Designing a nanobody against 5-hydroxyisourate hydrolase

How does a protein grip a surface where acidic and basic side chains lie among small hydrophobic patches and exposed backbone? Any polar group it covers gives up water and needs a new partner. That is the problem at this site on 5-hydroxyisourate hydrolase from Hyphomicrobiales. All structures and binding outcomes here come from computation, and none was measured.

Target sequence: MAGLSTHVLDTSNGLPAPGLKIELWSGDGKNLLNEAVTNQDGRTDVPLLSADDASDGFYEIKFFAGDYLTGRGEEDAFYDVISIRFRFDTGRPHHHIPLLLSPFGYSTYRGS

Starting nanobody: EVQLVESGGGLVQAGGSLRLSCVASGITLTNHSLAWYRQPPGNERDWVATIYKSSTSYADSVKGRFTVSRDNAKNTLYLQMNSLEPEDTATYYCWDYRQRIWGQGTLVTVSS

Residues are numbered sequentially along each chain, without an antibody numbering scheme. Every edit is in the binder, and each round is compared with the incumbent, the best design so far.

In the starting model, the binder's CDR3 loop reaches target strand residues Gly19, Lys21, Glu35 and Val37, along with the acids Asp67 and Asp80. CDR2 also meets Glu35 and Val37. The framework covers target loop residues Pro18, Asn39 and Gln40 and helical Gly71 and Arg72.

Round 1. Problem: What does T50N+R100P do, in CDR2 and CDR3?

Solution: It scores far below the incumbent. Binder Thr50 rested against target Val37, and binder Arg100 formed salt bridges with target Asp67 and Asp80. Asparagine lacks threonine's methyl group, while proline removes the charge and constrains the backbone. The variant cannot be placed reliably, and either edit could be responsible.

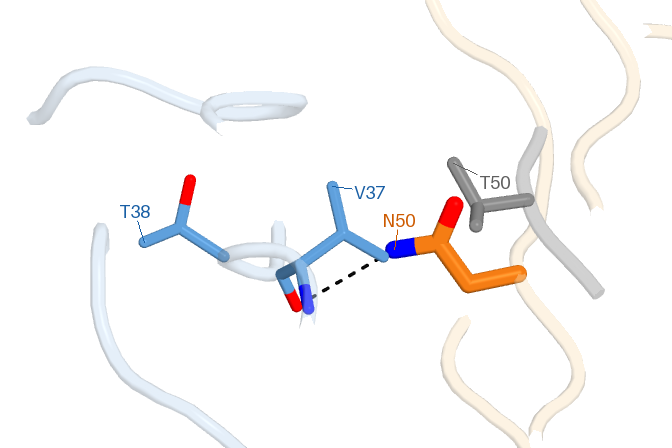
T50N beside target Val37 and Thr38, with the old side chain gray, the new one orange and target residues blue. These views use one predicted model apiece and draw its polar contacts as dashes; the text counts only contacts that most of the models share.

Round 2. Problem: How does S33A+R98N fare, in CDR1 and CDR3?

Solution: The pair is predicted to weaken binding greatly. Binder Ser33 only grazed target Lys21, Glu35 and Val37, while binder Arg98 made a salt bridge to Glu35. A hydroxyl and a charge disappear together, and no dependable binding geometry emerges.

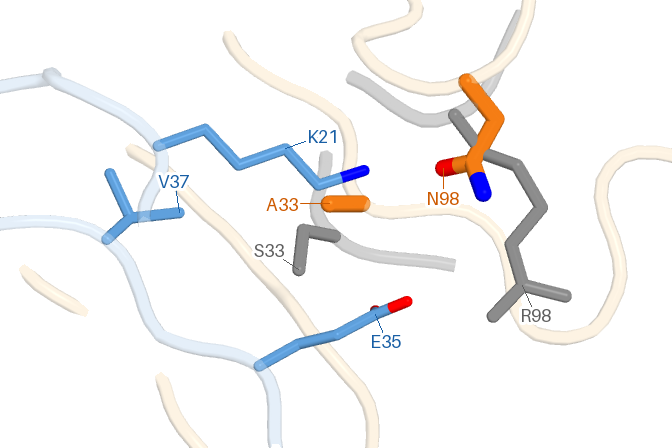
S33A+R98N with target Lys21, Glu35 and Val37.

Round 3. Problem: What follows from Y97L+R98S, both in CDR3?

Solution: A large destabilization of the complex is predicted. Binder Tyr97 hydrogen-bonded to the backbone of target Gly19 and lay against Lys21 and Val37. Leucine's side chain cannot make that bond, and serine cannot replace the neighboring salt bridge. The docking becomes uncertain.

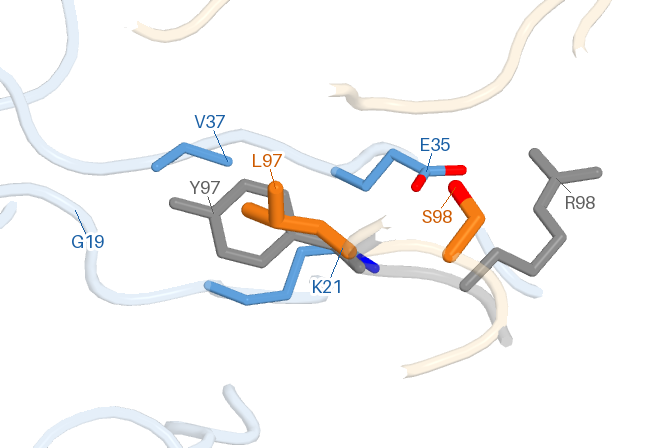
Y97L+R98S laid onto the earlier pose, with target Gly19, Lys21, Glu35 and Val37.

Round 4. Problem: What is the effect of T56S+R98Y?

Solution: It is expected to hurt badly. Binder Thr56, in CDR2, only brushed target Asp45, and serine keeps its hydroxyl. Losing Arg98's charge opposite target Glu35 seems the likelier cause, but the edits are not separated and the variant has no trustworthy placement.

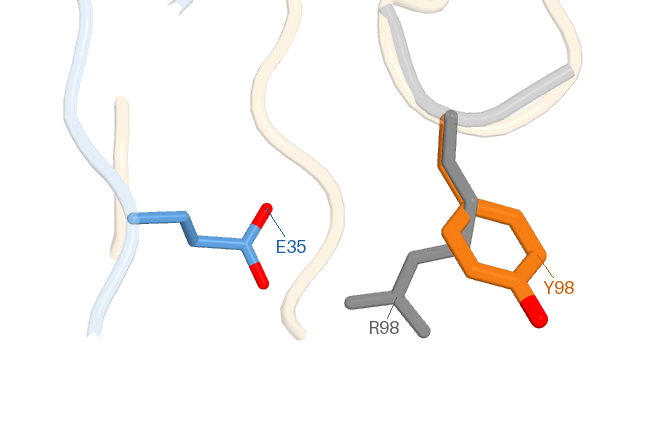
R98Y laid onto the earlier pose, with target Glu35.

Round 5. Problem: Where does Y97N+R98Q leave the design?

Solution: Far below the incumbent in score. Both amides can hydrogen-bond, but they offer neither a ring for target Lys21 and Val37 nor a charge for Glu35. The model settles on no clear arrangement.

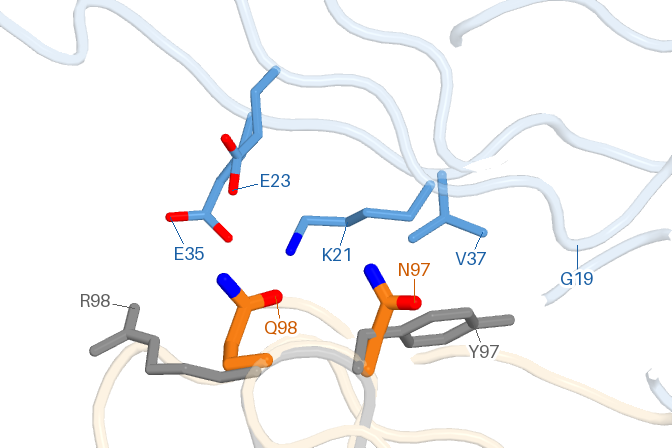
Y97N+R98Q laid onto the earlier pose, with target Gly19, Lys21, Glu35 and Val37.

Round 6. Problem: What happens with Y52L, in CDR2?

Solution: The edit is predicted to impair binding. Binder Leu52 keeps tyrosine's contact with target Glu35 and adds Ala36. Binder Ser33 gains a hydrogen bond to target Lys21, and binder Tyr37 now meets target Gly71. However, Tyr37 loses its hydrogen bond to the target's Gly19 backbone, and binder Glu44 and Trp47 stop packing against target Arg72 and Gln40, respectively. These framework losses may outweigh the gains.

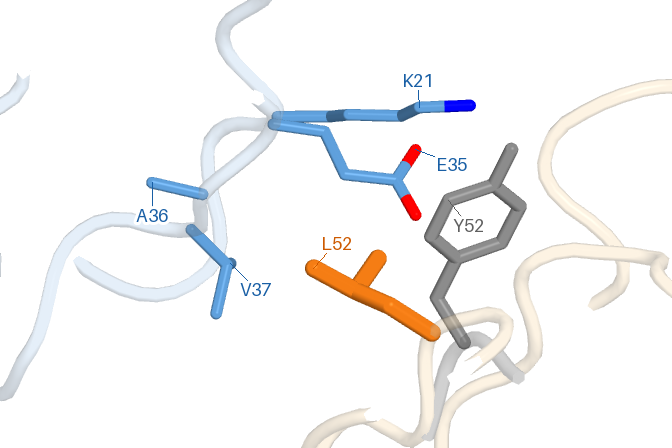
Y52L, with the old binder laid onto the new pose, near target Lys21, Glu35, Ala36 and Val37.

Round 7. Problem: How does S57G+Y97I compare?

Solution: It is predicted to destabilize the complex severely, with no reliable structure to inspect. Binder Ser57, in CDR2, lightly touched target Asn39 and Asp45. Glycine removes that side chain, and isoleucine at 97 gives up the hydrogen bond to target Gly19. Either could matter.

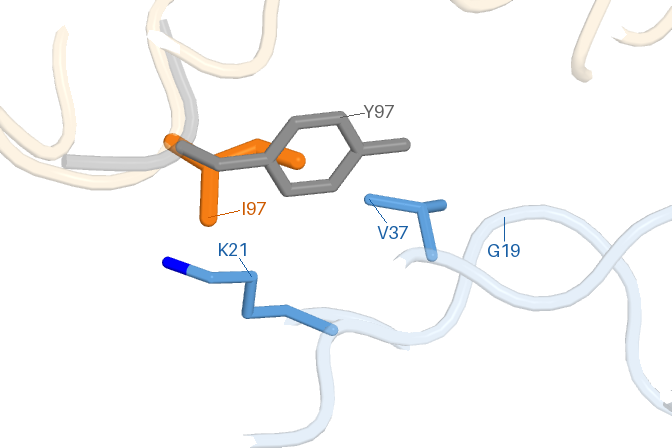
Y97I laid onto the earlier pose, with target Gly19, Lys21 and Val37.

Round 8. Problem: What does R100F do?

Solution: Binding is predicted to weaken sharply. Phenylalanine might seem a match for nearby target Phe64, but it cannot replace arginine's salt bridges to Asp67 and Asp80. The binder's position becomes uncertain, suggesting that this acidic patch needs a positive partner.

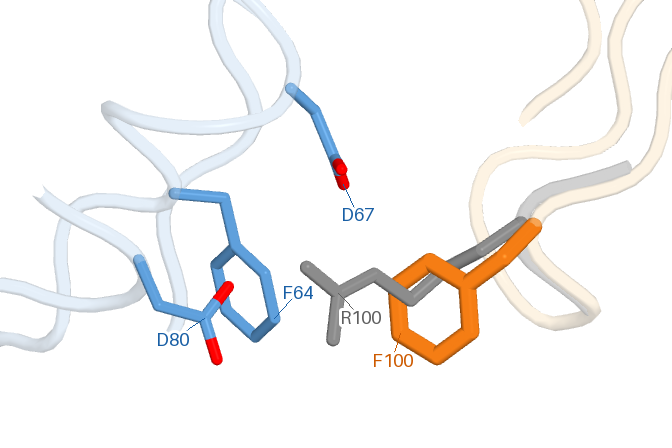
R100F laid onto the earlier pose, with target Phe64, Asp67 and Asp80.

Round 9. Problem: What comes of S33K?

Solution: The variant scores far below the incumbent. Lysine could in principle pair with target Glu35, but it is much longer than serine and brings positive charge near target Lys21. Crowding or repulsion may explain why no convincing complex is found.

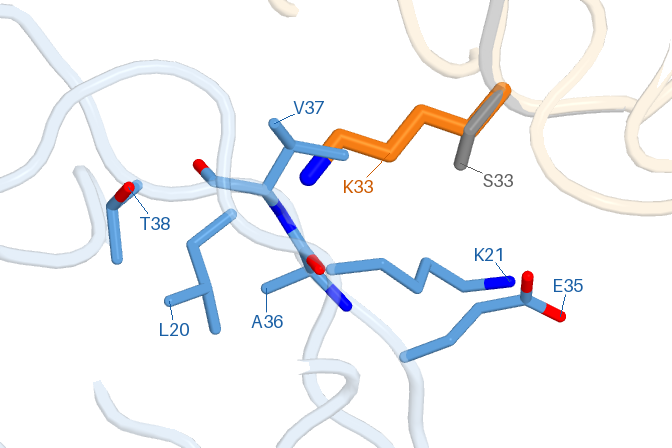
S33K laid onto the earlier pose, with target residues including Lys21, Glu35 and Val37.

Round 10. Problem: And S33T?

Solution: This edit is predicted to strengthen binding and is carried forward as the new incumbent. Binder Thr33 still skims target Glu35 and Val37, though no longer Lys21. Threonine keeps the hydroxyl and adds a methyl that might fill space or steady the loop, but the contacts do not explain the gain.

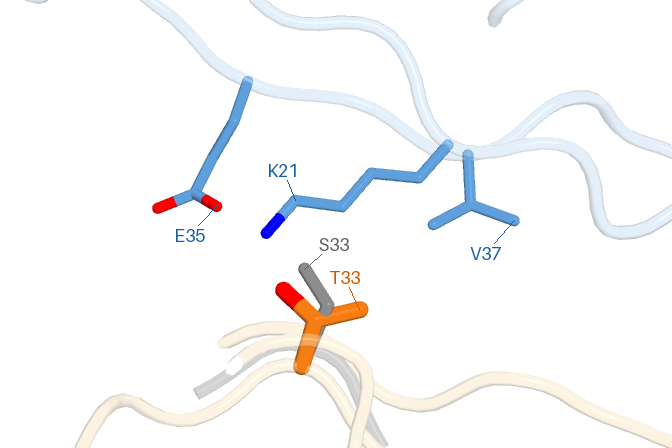
S33T with target Lys21, Glu35 and Val37.

Round 11. Problem: With Thr33 in place, how does Y97Q fare?

Solution: It is expected to hurt greatly. In the incumbent, binder Tyr97 both hydrogen-bonds to and lies against target Gly19, besides covering Lys21 and Val37. Flexible glutamine gives no secure pose. This single edit suggests that hydrogen-bonding ability alone is not enough here.

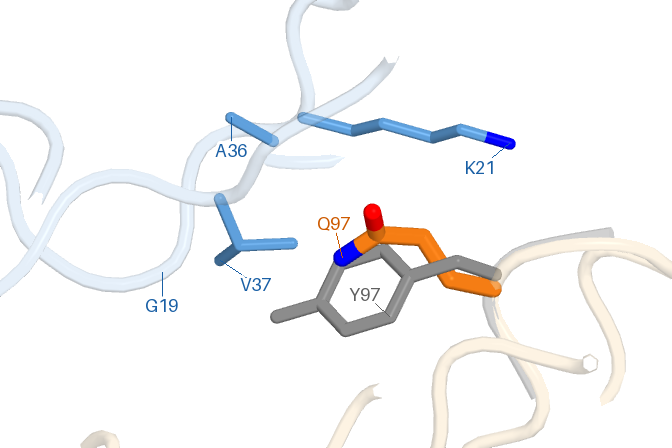
Y97Q laid onto the earlier pose, with target Gly19, Lys21, Ala36 and Val37.

Round 12. Problem: What about Y97E?

Solution: It is predicted to impair binding severely. Glutamate might attract target Lys21, but it lacks the ring and cannot donate a hydrogen bond to backbone. The docking is again unresolved, consistent with a need for tyrosine's shape and hydroxyl.

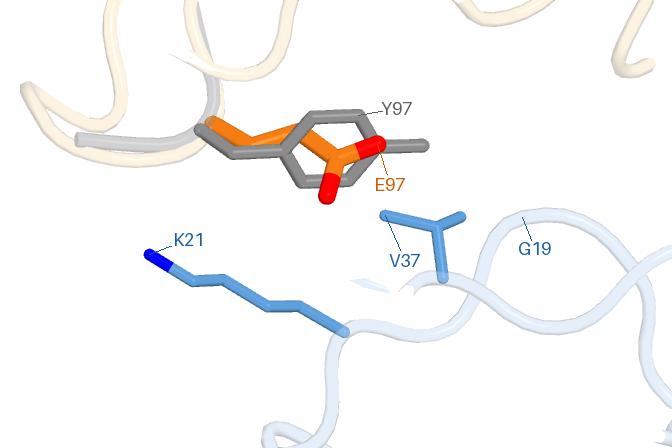
Y97E laid onto the earlier pose, with target Gly19, Lys21 and Val37.

Round 13. Problem: What does Y58E do, in CDR2?

Solution: It scores about level with the incumbent and is not kept. Tyrosine and glutamate alike make only glancing contact with target Gln40, which probably explains why so different a side chain is tolerated.

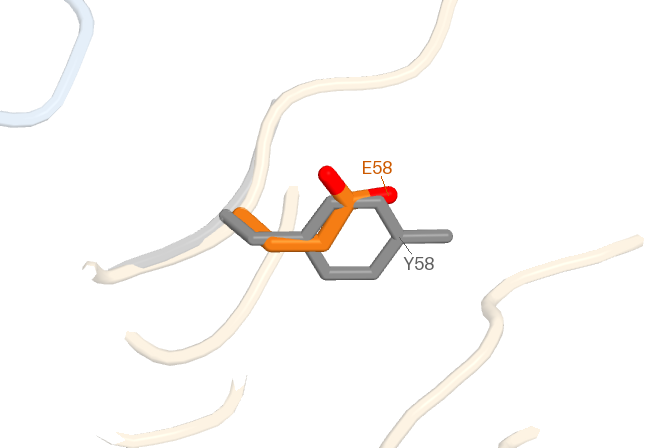
Y58E, with no target residue close enough to be drawn.

Round 14. Problem: How does Y52L behave alongside Thr33?

Solution: The complex is predicted to be much less stable. Binder Leu52 extends its contact from target Glu35 to Ala36 and Val37, and binder Thr33 hydrogen-bonds to target Lys21. Yet binder Tyr37 again loses its bond to target Gly19, Tyr97 stops packing there, and Trp47 leaves target Gln40. Binder Asp60 also nears the like-charged target Asp41. Local gains seem to come at the expense of the wider fit.

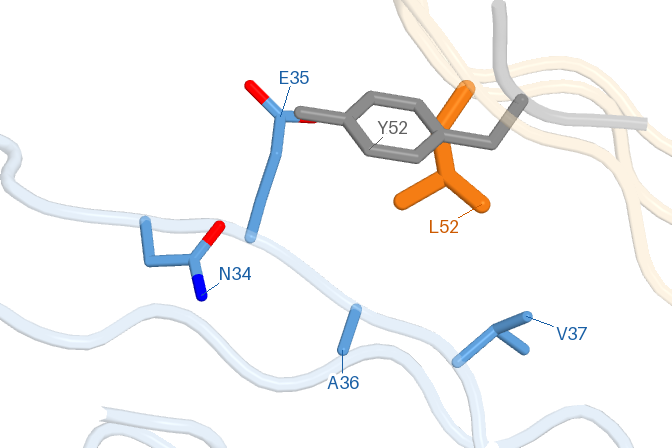
Y52L with target Asn34, Glu35, Ala36 and Val37.

Round 15. Problem: What results from S55Q+Y97Q?

Solution: A score far below the incumbent's. Binder Ser55, in CDR2, had no lasting target contact, and the variant cannot be positioned with confidence. Y97Q alone already did comparable predicted damage, so little is learned about Gln55.

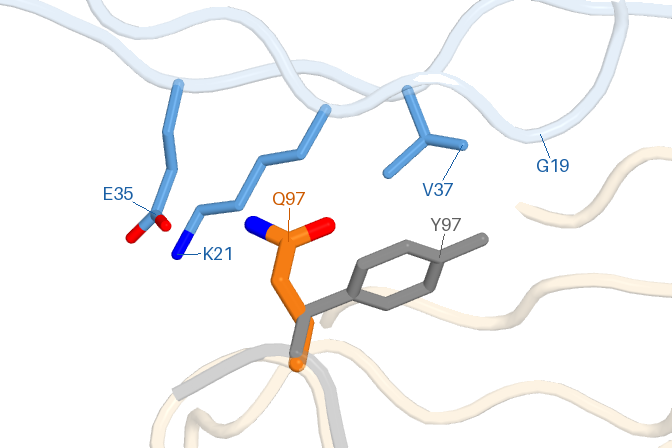
Y97Q laid onto the earlier pose, with target Gly19, Lys21, Glu35 and Val37.

Round 16. Problem: What does S57G do alone?

Solution: It is predicted to weaken binding greatly, leaving the pose in doubt. Serine's faint contacts with target Asn39 and Asp45 hardly explain this, though glycine may loosen CDR2. Round 7 therefore cannot be blamed on Y97I alone.

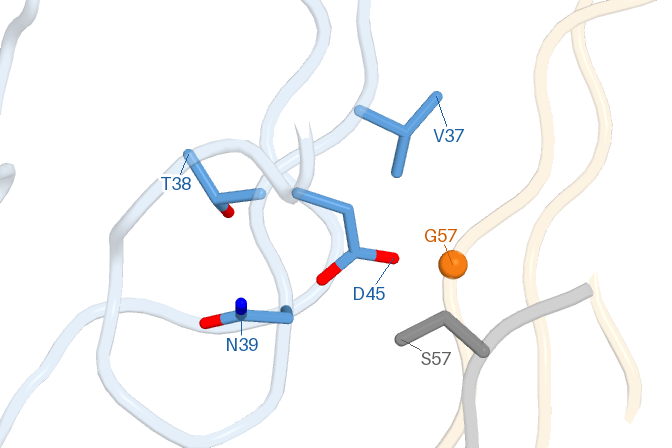
S57G with target Val37, Thr38, Asn39 and Asp45.

Round 17. Problem: How does T50A+Y97N fare?

Solution: Serious harm to the complex is predicted. Both replaced residues lay against target Val37, and Tyr97 also bonded to target Gly19. The smaller side chains probably leave that surface poorly covered, but no firm model is available to show it or to divide the blame.

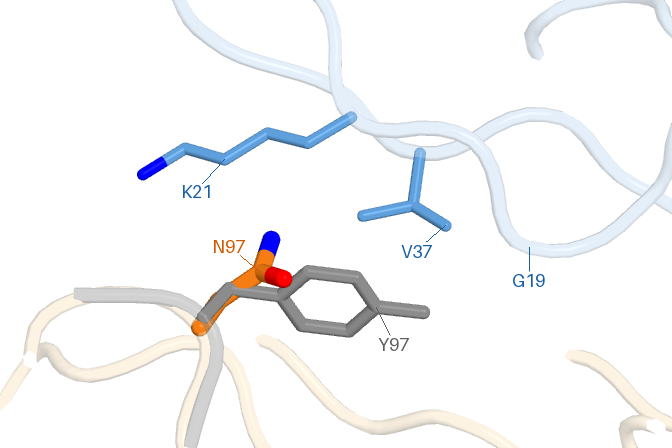
Y97N laid onto the earlier pose, with target Gly19, Lys21 and Val37.

Round 18. Problem: What is the effect of Y52L+S55Q?

Solution: The pair is predicted to improve binding and becomes the incumbent. Binder Leu52 lies against target Glu35 and Ala36, and Gln55 just reaches target Val46. Binder Arg100 loses a contact with target Phe64 but keeps its salt bridges, and this time Tyr37's bond to target Gly19 survives. Only S55Q separates this variant from round 14, so Gln55 makes the difference when Leu52 is present. It may help preserve the binder's orientation, though its slight contact does not show how.

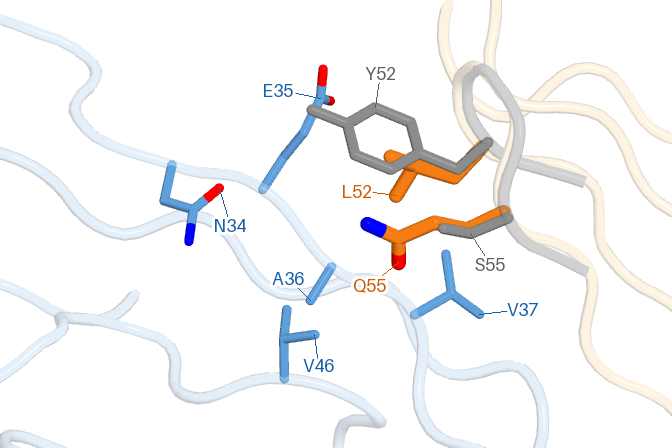
Y52L+S55Q with target Asn34, Glu35, Ala36, Val37 and Val46.

The best design overall carries S33T+Y52L+S55Q. It scores far above the start, and its interface is modelled with confidence.

Final nanobody: EVQLVESGGGLVQAGGSLRLSCVASGITLTNHTLAWYRQPPGNERDWVATILKSQTSYADSVKGRFTVSRDNAKNTLYLQMNSLEPEDTATYYCWDYRQRIWGQGTLVTVSS

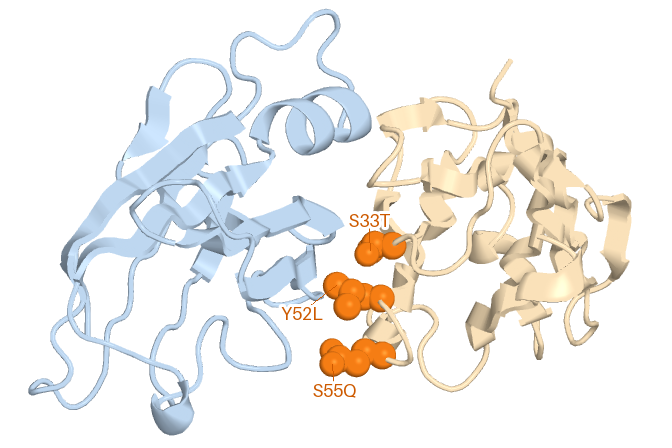
The final complex, with the target pale blue, the binder pale orange and the side chains that differ from the start as orange spheres.

What does this target want from a binder? The predictions favor tyrosine at binder position 97, covering target Gly19, Lys21 and Val37 while bonding to backbone, and arginine at 100, paired with target Asp67 and Asp80. They also favor preserving the framework's fit, especially Tyr37's hydrogen bond to target Gly19 and Trp47's spread across Pro18, Gly19, Asn39 and Gln40. In the final model, binder Asp60 meets target Gln40, Glu44 meets Arg72, Trp95 meets Asp67 and Trp102 meets Gly71, though none of these was edited.

Among the binder's other loop positions, the predictions favor small, hydroxyl-bearing threonine at 33, serine at 57, and leucine at 52 when glutamine accompanies it at 55. Position 58 tolerates glutamate. Thr50 and Arg98 are prudent to keep, but neither was changed alone, and Arg98's salt bridge is not among the final model's contacts. The predictions argue against lysine at 33, glycine at 57, an uncharged residue at 100, or giving up the ring and hydroxyl at 97.